# Fitting a minibinder to a helical WXG100 surface

The surface this binder covers is a long stretch of helices and a connecting loop, where leucines, methionines and aromatic rings lie among charged side chains. It belongs to a Streptomyces protein, a WXG100 family type VII secretion target.

Target sequence: MSTPAGNNGGSGGGGSSGHGGGMSPQEFRVALGELRRAIGAVRGESEHIAGLIGQVEARFQAAQTHWQSPAASTAEVMTSWFARASHDLEELLREMAHRMQTAYDNYASAEQANTTNSGG

The 63-residue binder meets it with two helices joined by a loop.

Starting sequence: DEEARRFRASFRARARGKRATLRRMFAEDDLPSDESDIIMELLLEIFSEAIDLAEADDEEDAA

Modelled complex:
């Protein structure tokens, strides 16, 4: 029977309590890699969305040359809304990727400092 | 990172709002149905992809 571990034994707080850190260096590196991957996915999907936005613009343009009143008035309202919505969306996607990249850079810098210093 | 998650939640909400507006506009418009259906499908794809990106925000929380 092993010693009753209920004494915390060993020990009255030997080594563990002297170390900081909730997360191991390896766990932290895996998390950074996942964040890098997520940033790439956001950028790739943003490019795909920009392509779709271009296709929608081309289709509205073509439709406007064929549509007559009153459909032309409806299409003009939708085209105006879409231009605003797509511009907002592209800005939001860019900002999302930028915020994620900034977080990655901050965490990567902190991880490097800890690796150099803590003996992690 | 907390700010990034809140940004993504806000982004998701705004993208959902735009998608809902889209559906209402196309449901009530007079556009020729063939052309409007294609445009609607592309627009729904655009905003649905944006919403899906925002749904992955928990993975950012790894650190």
């Amino acid at each position: 029977m092993s010693t009753p571990a209920g004494n915390n034994g060993g020990s009255g707080g030997g080594g563990s309590s002297g170390h900081g850190g909730g997360m191991s260096p390896q766990e932290f590196r895996v998390a950074l890699g996942e964040l890098r991957r997520a940033i790439g996915a956001v950028r790739g999907e943003s490019e795909h969305i920009a392509g779709l936005i271009g296709q929608v613009e081309a289709r509205f343009q073509a439709a406007q040359t064929h549509w007559q009143s009153p459909a032309a008035s409806t299409a003009e309202v939708m085209t105006s809304w879409f231009a605003r919505a797509s511009h907002d969306l592209e800005e939001l996607l860019r900002e999302m990727a930028h915020r994620m990249q900034t977080a990655y850079d901050n965490y990567a810098s902190a991880e490097q400092a800890n690796t150099t210093n803590s003996g992690g | 990172d907390e700010e990034a998650r809140r940004f993504r939640a806000s982004f998701r909400a705004r993208a959902r709002g735009k998608r809902a507006t889209l559906r209402r506009m196309f449901a009530e418009d007079d556009l020729p149905s063939d052309e409007s259906d294609i445009i609607m499908e592309l627009l729904l794809e655009i905003f649905s992809e944006a919403i899906d990106l925002a749904e992955a925000d928990d993975e950012e929380d790894a650190a």

All structures here, and all verdicts on binding, are computed rather than measured. Each variant changes the binder and is compared with the reference, the best design so far.

## 1. Phe7 to Leu and Leu31 to Glu

Binder Phe7 rests on target Glu95, Met96 and Arg99, while Leu31 in the binder's loop touches target Trp67, Ala71, Thr74, Ala75 and Met78. If the reference acquires both changes, which way does binding move?

Downward, the prediction says. No reliable bound arrangement emerges. Losing a ring and putting charge in a greasy patch could each be responsible.

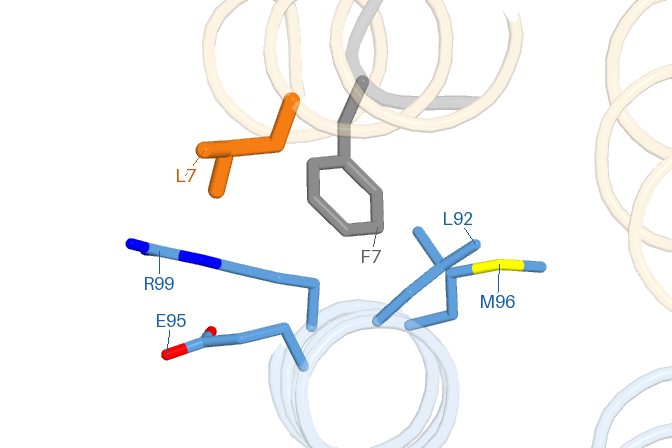
Phe7 to Leu beside target Leu92, Glu95, Met96 and Arg99, with the old side chain gray, the new one orange and target residues blue. Here and below, any dashes link polar atoms that lie close in one sampled model; only those that persist from model to model count as bonds in the text.

## 2. Lys18 to Tyr and Asp29 to Val

Binder Lys18 touches target Ala85 and Asp88, and binder Asp29 meets target Met78. Could tyrosine and valine give a tighter hold?

No, the predicted hold stays similar. The tyrosine keeps lysine's neighbors, adds target Trp81 and hydrogen-bonds to Asp88, while the valine shifts to target Thr74. These may be roughly even trades, and the start remains the reference.

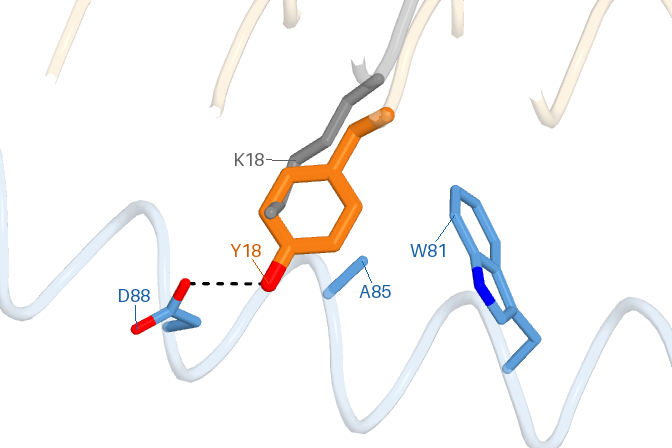
Lys18 to Tyr with target Trp81, Ala85 and Asp88.

## 3. Asp57 to Leu

Asp57, late in the binder's second helix, has no steady partner on the target. If the binder carries leucine here, does binding get stronger?

Yes, it is predicted to get much stronger. The leucine lies against target Met100, and hydrogen bonds appear farther away, from binder Asp30 to target Thr74 and binder Glu35 to target His66. Replacing a charge with a hydrophobic side chain probably extends the buried surface. This variant becomes the reference.

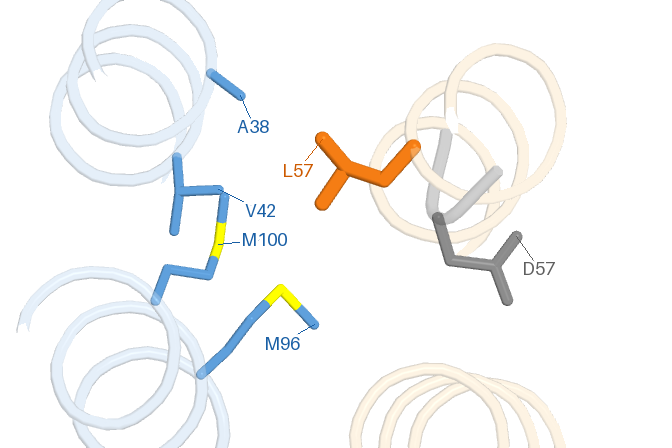
Asp57 to Leu with target Ala38, Val42, Met96 and Met100.

## 4. Ser10 to Arg and Glu49 to Arg

Binder Ser10 makes no lasting contact. Binder Glu49 touches target Ile49 and hydrogen-bonds to target His48, but sits near the target's similarly charged Glu45. Would you call the version with two arginines stronger or weaker?

Stronger, as modelled, and both changes carry forward. Arg49 forms a salt bridge with target Glu45 while staying against His48 and Ile49. Turning repulsion into attraction is the likely benefit, since Arg10 lands near the target's positive Arg99, though neither change is tested alone.

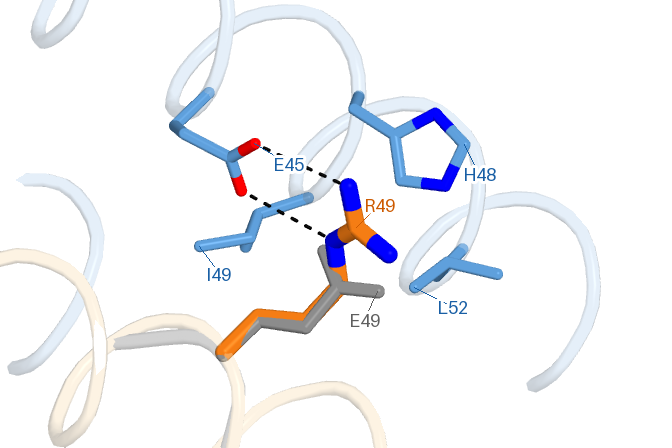
Glu49 to Arg with target Glu45, His48, Ile49 and Leu52.

## 5. Phe47 to Val and Leu53 to Val

On the binder's second helix, Phe47 contacts target Trp81 and Leu89, and Leu53 contacts target Val42 and Glu45. Where does a pair of valines belong: stronger, weaker or unchanged?

Weaker, by a large computed margin. The binder can no longer be placed with confidence. Valine has less reach and is less comfortable in a helix, so both packing and helix stability may suffer.

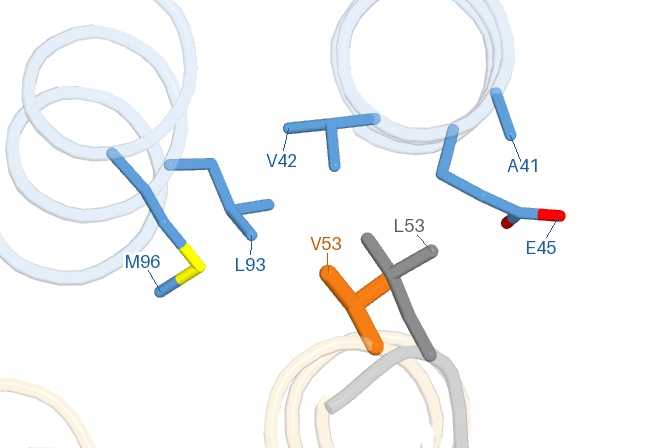
Leu53 to Val with target Ala41, Val42, Glu45, Leu93 and Met96.

## 6. Phe7 to Asp and Leu42 to Met

Binder Phe7 covers target Glu95, Met96 and Arg99, and binder Leu42 touches target Val56. Is this pair of changes bad news for binding?

Yes, the prediction is far worse. Asp7 makes a salt bridge to target Arg99 but gives up the ring's packing, while Met42 spreads across target Gln55, Val56 and Arg59. A charge pair seems a poor substitute for covering target Met96, although the methionine change may share the blame.

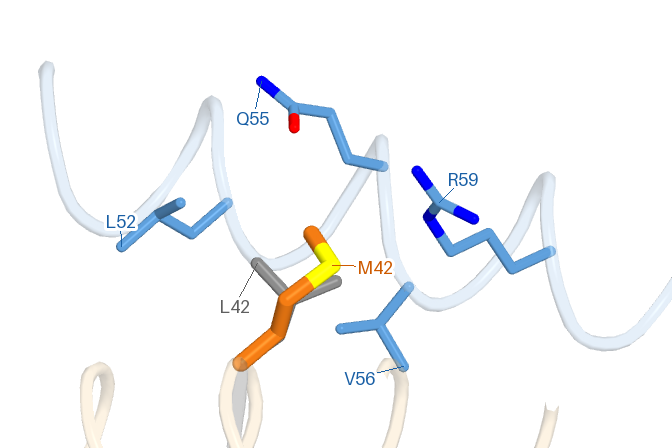
Leu42 to Met with target Leu52, Gln55, Val56 and Arg59.

## 7. Phe7 to Glu and Glu35 to Asn

Binder Phe7 sits on the patch around target Met96, while binder Glu35 hydrogen-bonds to target His66 and Trp67. Suppose the reference takes both changes: where does binding go?

Sharply downward, by computation. There is no trustworthy pose from which to read contacts, but the result fits a need for the ring at position 7.

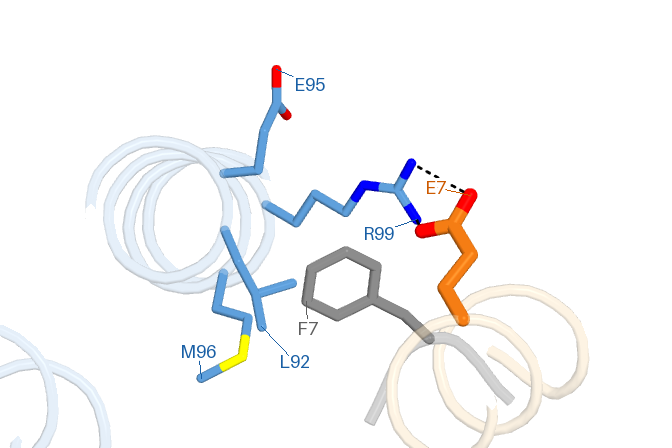
Phe7 to Glu with target Leu92, Glu95, Met96 and Arg99.

## 8. Phe26 to Tyr and Asp29 to Pro

Phe26, late in the binder's first helix, and Asp29, in its loop, both touch target Met78. Could these replacements tighten the grip?

No, a looser grip is expected. Neither new residue keeps a steady contact, and binder Glu35 loses its hydrogen bonds to target His66 and Trp67. Proline's restricted backbone may reshape the loop.

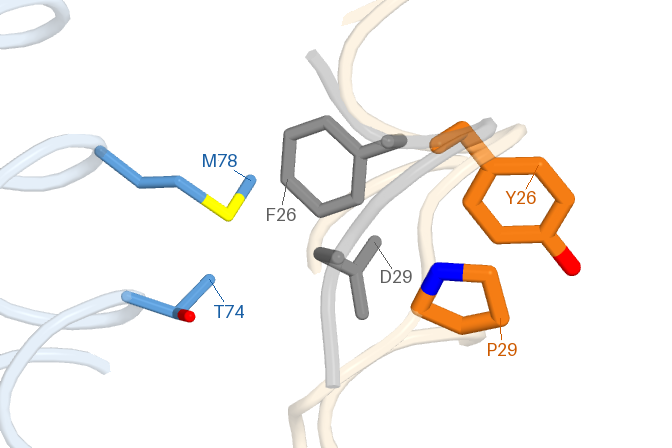
Phe26 to Tyr and Asp29 to Pro with target Thr74 and Met78.

## 9. Ile38 to Glu

Ile38, early in the binder's second helix, leans on target Arg59. With glutamate here, does binding strengthen?

No, predicted binding stays about the same. The glutamate keeps the contact and adds a salt bridge to that arginine. The cost of drawing charges away from water may cancel their attraction, and the change is not kept.

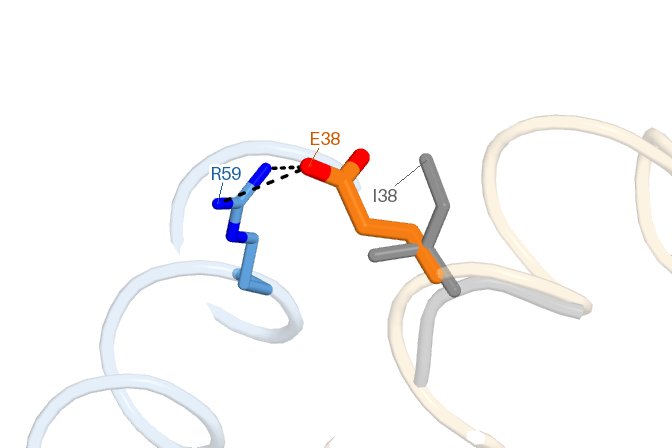
Ile38 to Glu with target Arg59.

## 10. Phe7 to Leu and Glu35 to Pro

The binder's Phe7 lies over target Glu95, Met96 and Arg99, and its Glu35 engages target His66 and Trp67. Do leucine and proline make a stronger or a weaker binder?

Much weaker, according to the calculation, which finds no convincing placement on the target. Leucine may be unable to replace the broad ring, and proline cannot make glutamate's side-chain hydrogen bonds.

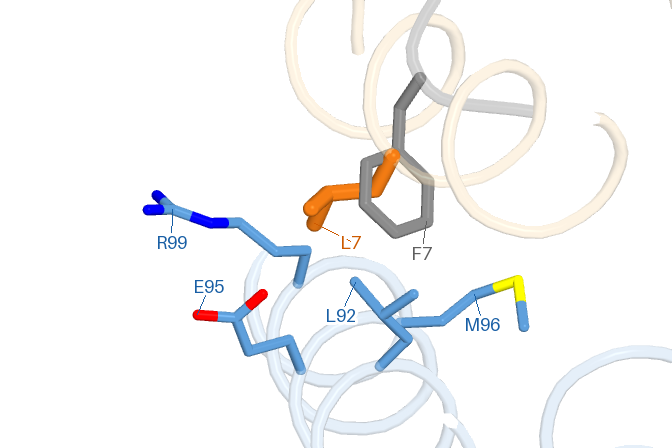
Phe7 to Leu with target Leu92, Glu95, Met96 and Arg99.

## 11. Phe11 to Ile and Leu57 to Phe

Binder Phe11 reaches target Leu89, Leu92, Leu93 and Met96, and binder Leu57 meets target Met100. Which bin fits this variant: stronger, weaker or no change?

Weaker, and the predicted drop is large. Ile11 retains only target Met96, while Phe57 touches target Ala38, Val42, Met96 and Met100. Binder Lys18 also loses its salt bridge to target Asp88. Despite its wider contacts, the new ring may crowd this end and shift the binder, but the two changes cannot be separated here.

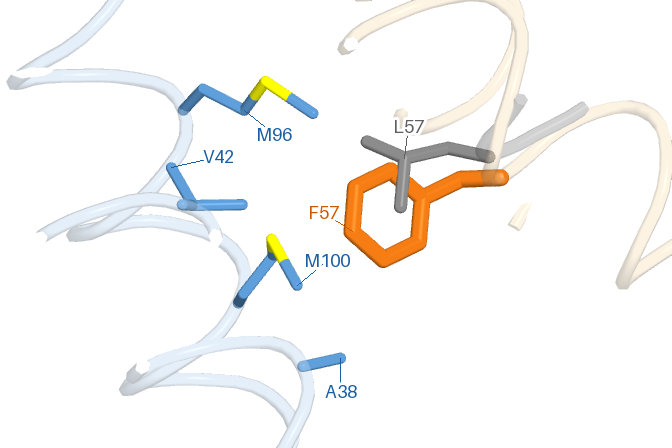
Leu57 to Phe with target Ala38, Val42, Met96 and Met100.

## 12. Phe7 to Leu and Met25 to Leu

Along the binder's first helix, Phe7 covers the patch around target Met96, and Met25 touches target Met78 and Trp81. Do two leucines spell trouble for binding?

Yes, a steep loss is predicted. Leu7 only grazes target Leu92, and Leu25 just brushes target Met78. Both sites stay hydrophobic, which suggests that shape and reach matter too.

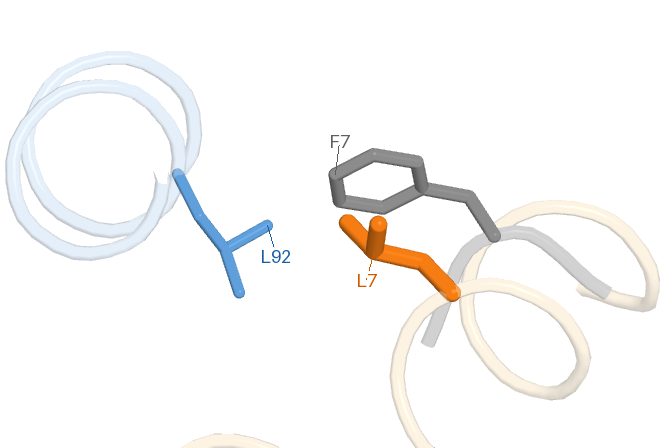
Phe7 to Leu near target Leu92, with the old binder laid onto the new pose.

## 13. Glu35 to Asp and Leu42 to Ile

Binder Glu35 hydrogen-bonds to target His66 and Trp67, and binder Leu42 rests on target Val56. In which direction would these changes move binding?

Probably nowhere, as the prediction is flat. Asp35 keeps the bond to target His66 and still touches Trp67, while Ile42 contacts target Leu52 and Val56. Similar side chains seem to do similar work here, and the reference stands.

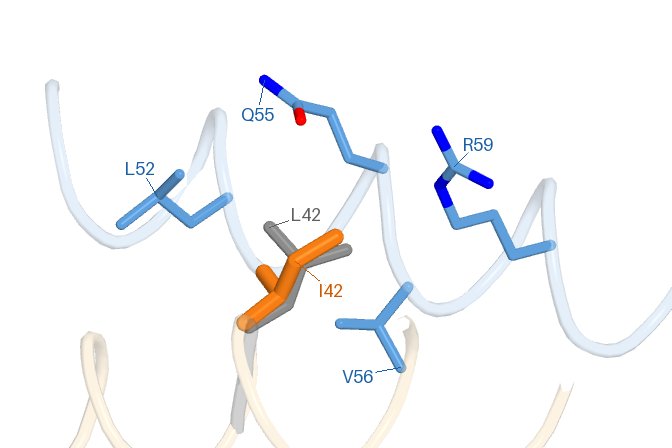
Leu42 to Ile with target Leu52, Gln55, Val56 and Arg59.

## 14. Phe11 to Val and Leu43 to Gly

Binder Phe11 contacts target Leu89, Leu92, Leu93 and Met96, while Leu43, in the binder's second helix, contacts target Val56 and Phe82. Could valine and glycine give a firmer hold?

Yes, the modelled hold is firmer, and both changes enter the reference. Val11 keeps only target Met96, and Gly43 scarcely reaches target Val56. Elsewhere, binder Asp29 gains target Thr74 and binder Leu57 gains target Val42. Smaller side chains might let the helices settle differently, but the contacts do not really explain the gain.

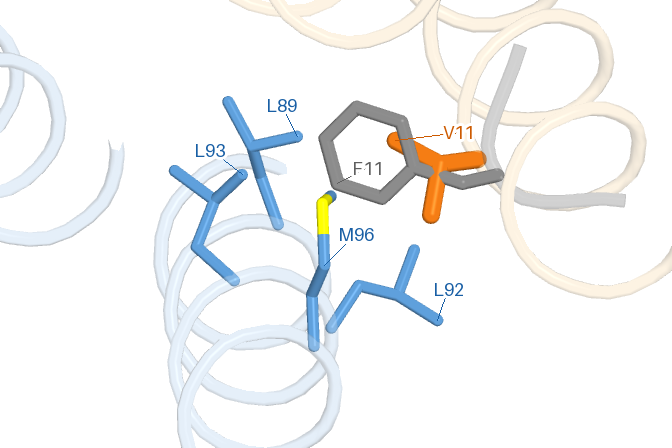
Phe11 to Val with target Leu89, Leu92, Leu93 and Met96.

## 15. Phe26 to Tyr

Binder Phe26 sits against target Met78. If its ring carries a hydroxyl, does binding get stronger?

No, it is expected to stay level, so phenylalanine remains. The tyrosine has no steady target contact, suggesting that this one is dispensable. That points toward the proline as the problem in variant 8, although the reference has since changed.

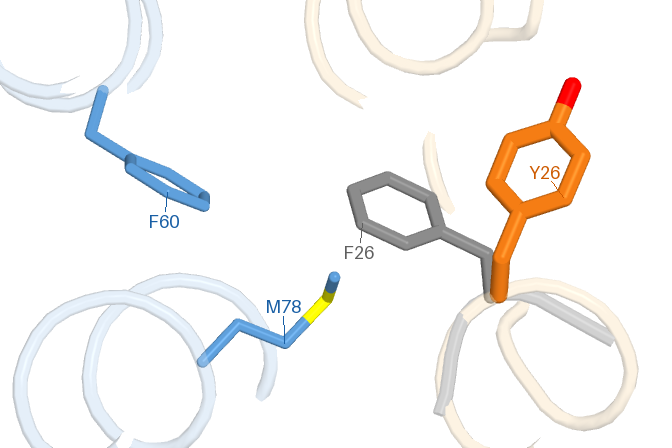
Phe26 to Tyr with target Phe60 and Met78.

## 16. Pro32 to Phe

Pro32 in the binder's loop touches target Trp67. Would you call the phenylalanine version stronger or weaker?

Neither: it is computed to be comparable and is not kept. The ring reaches target Phe60, Ala63, Trp67 and Met78, but binder Leu31 loses its contacts with the last two. One side chain appears to take over its neighbor's job.

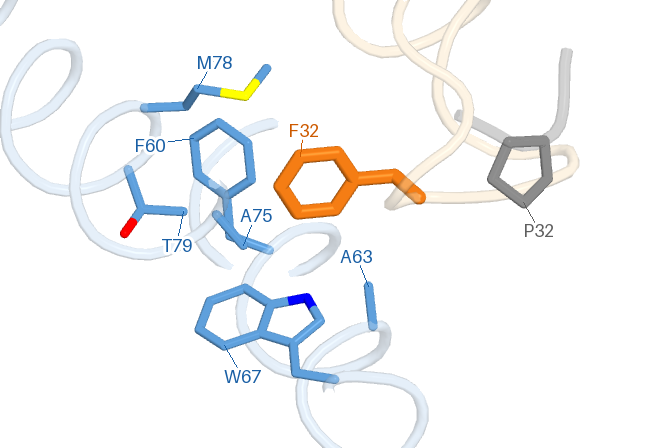
Pro32 to Phe with target Phe60, Ala63, Trp67 and Met78, the old binder laid onto the new pose.

## 17. Lys18 to Tyr and Leu22 to Met

Binder Lys18 now touches target Trp81 and Ala85 and forms a salt bridge with target Asp88. Binder Leu22 meets the same tryptophan. Should this pair be filed under stronger, weaker or unchanged?

Unchanged, by prediction, so the reference stays. Tyr18 swaps the salt bridge for a hydrogen bond, and Met22 adds target Phe82. As in variant 2, tyrosine seems a fair substitute for lysine.

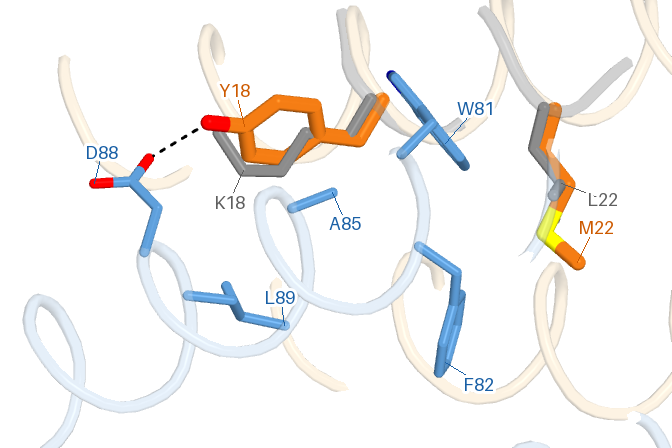
Lys18 to Tyr and Leu22 to Met with target Trp81, Phe82, Ala85, Asp88 and Leu89.

## 18. Glu60 to Ala

Glu60, near the end of the binder's second helix, forms a salt bridge with target Arg37. Is alanine here bad news for binding?

No, the predicted news is neither good nor bad, and glutamate stays. The alanine makes no lasting contact, so the bridge probably contributes little, as is common for charge pairs exposed to water.

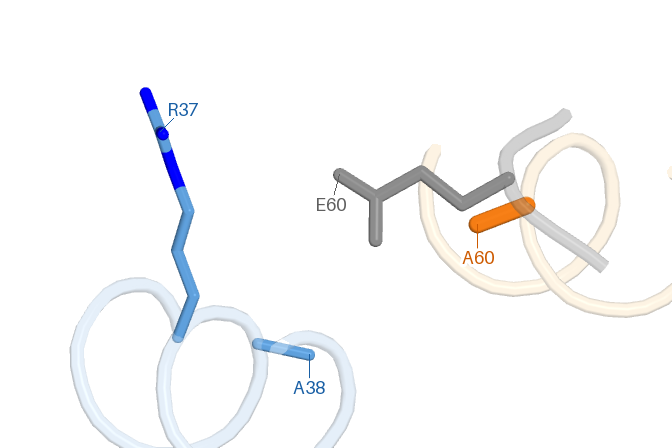
Glu60 to Ala with target Arg37 and Ala38.

## What this target wants from a binder

Variant 14 is the best design overall, with a confidently modelled interface and far better predicted binding than the start. It carries Ser10 to Arg, Phe11 to Val, Leu43 to Gly, Glu49 to Arg and Asp57 to Leu.

Final sequence: DEEARRFRARVRARARGKRATLRRMFAEDDLPSDESDIIMELGLEIFSRAIDLAEALDEEDAA

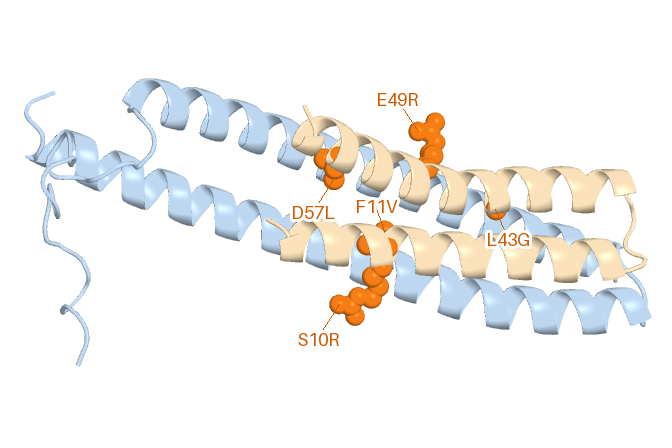
The final complex, with the target pale blue, the binder pale orange and side chains that differ from the start as orange spheres.

The predictions favor a long hydrophobic face. The clearest gain is leucine at binder position 57, against target Met100. Arginine at binder position 49, opposite target Glu45, also appears helpful, whereas adding a salt bridge at position 38 or removing one at 60 makes little difference.

They also favor keeping binder Phe7 over target Met96: every variant that replaces it fares worse, though each includes a second change. Paired changes likewise suggest keeping the binder's Met25 and Leu31 near target Met78, its aromatic Phe47 against target Trp81 and Leu89, and its Leu53 against target Val42. Binder positions 18, 26 and 32 tolerate the aromatic alternatives tried, and small residues are favored at 11 and 43 when introduced together.

On this computed evidence, the things to avoid in the binder are acidic residues at 7, 31 and 57, shortening 47 and 53 together, and possibly proline at 29 or 35 and a bulky ring at 57.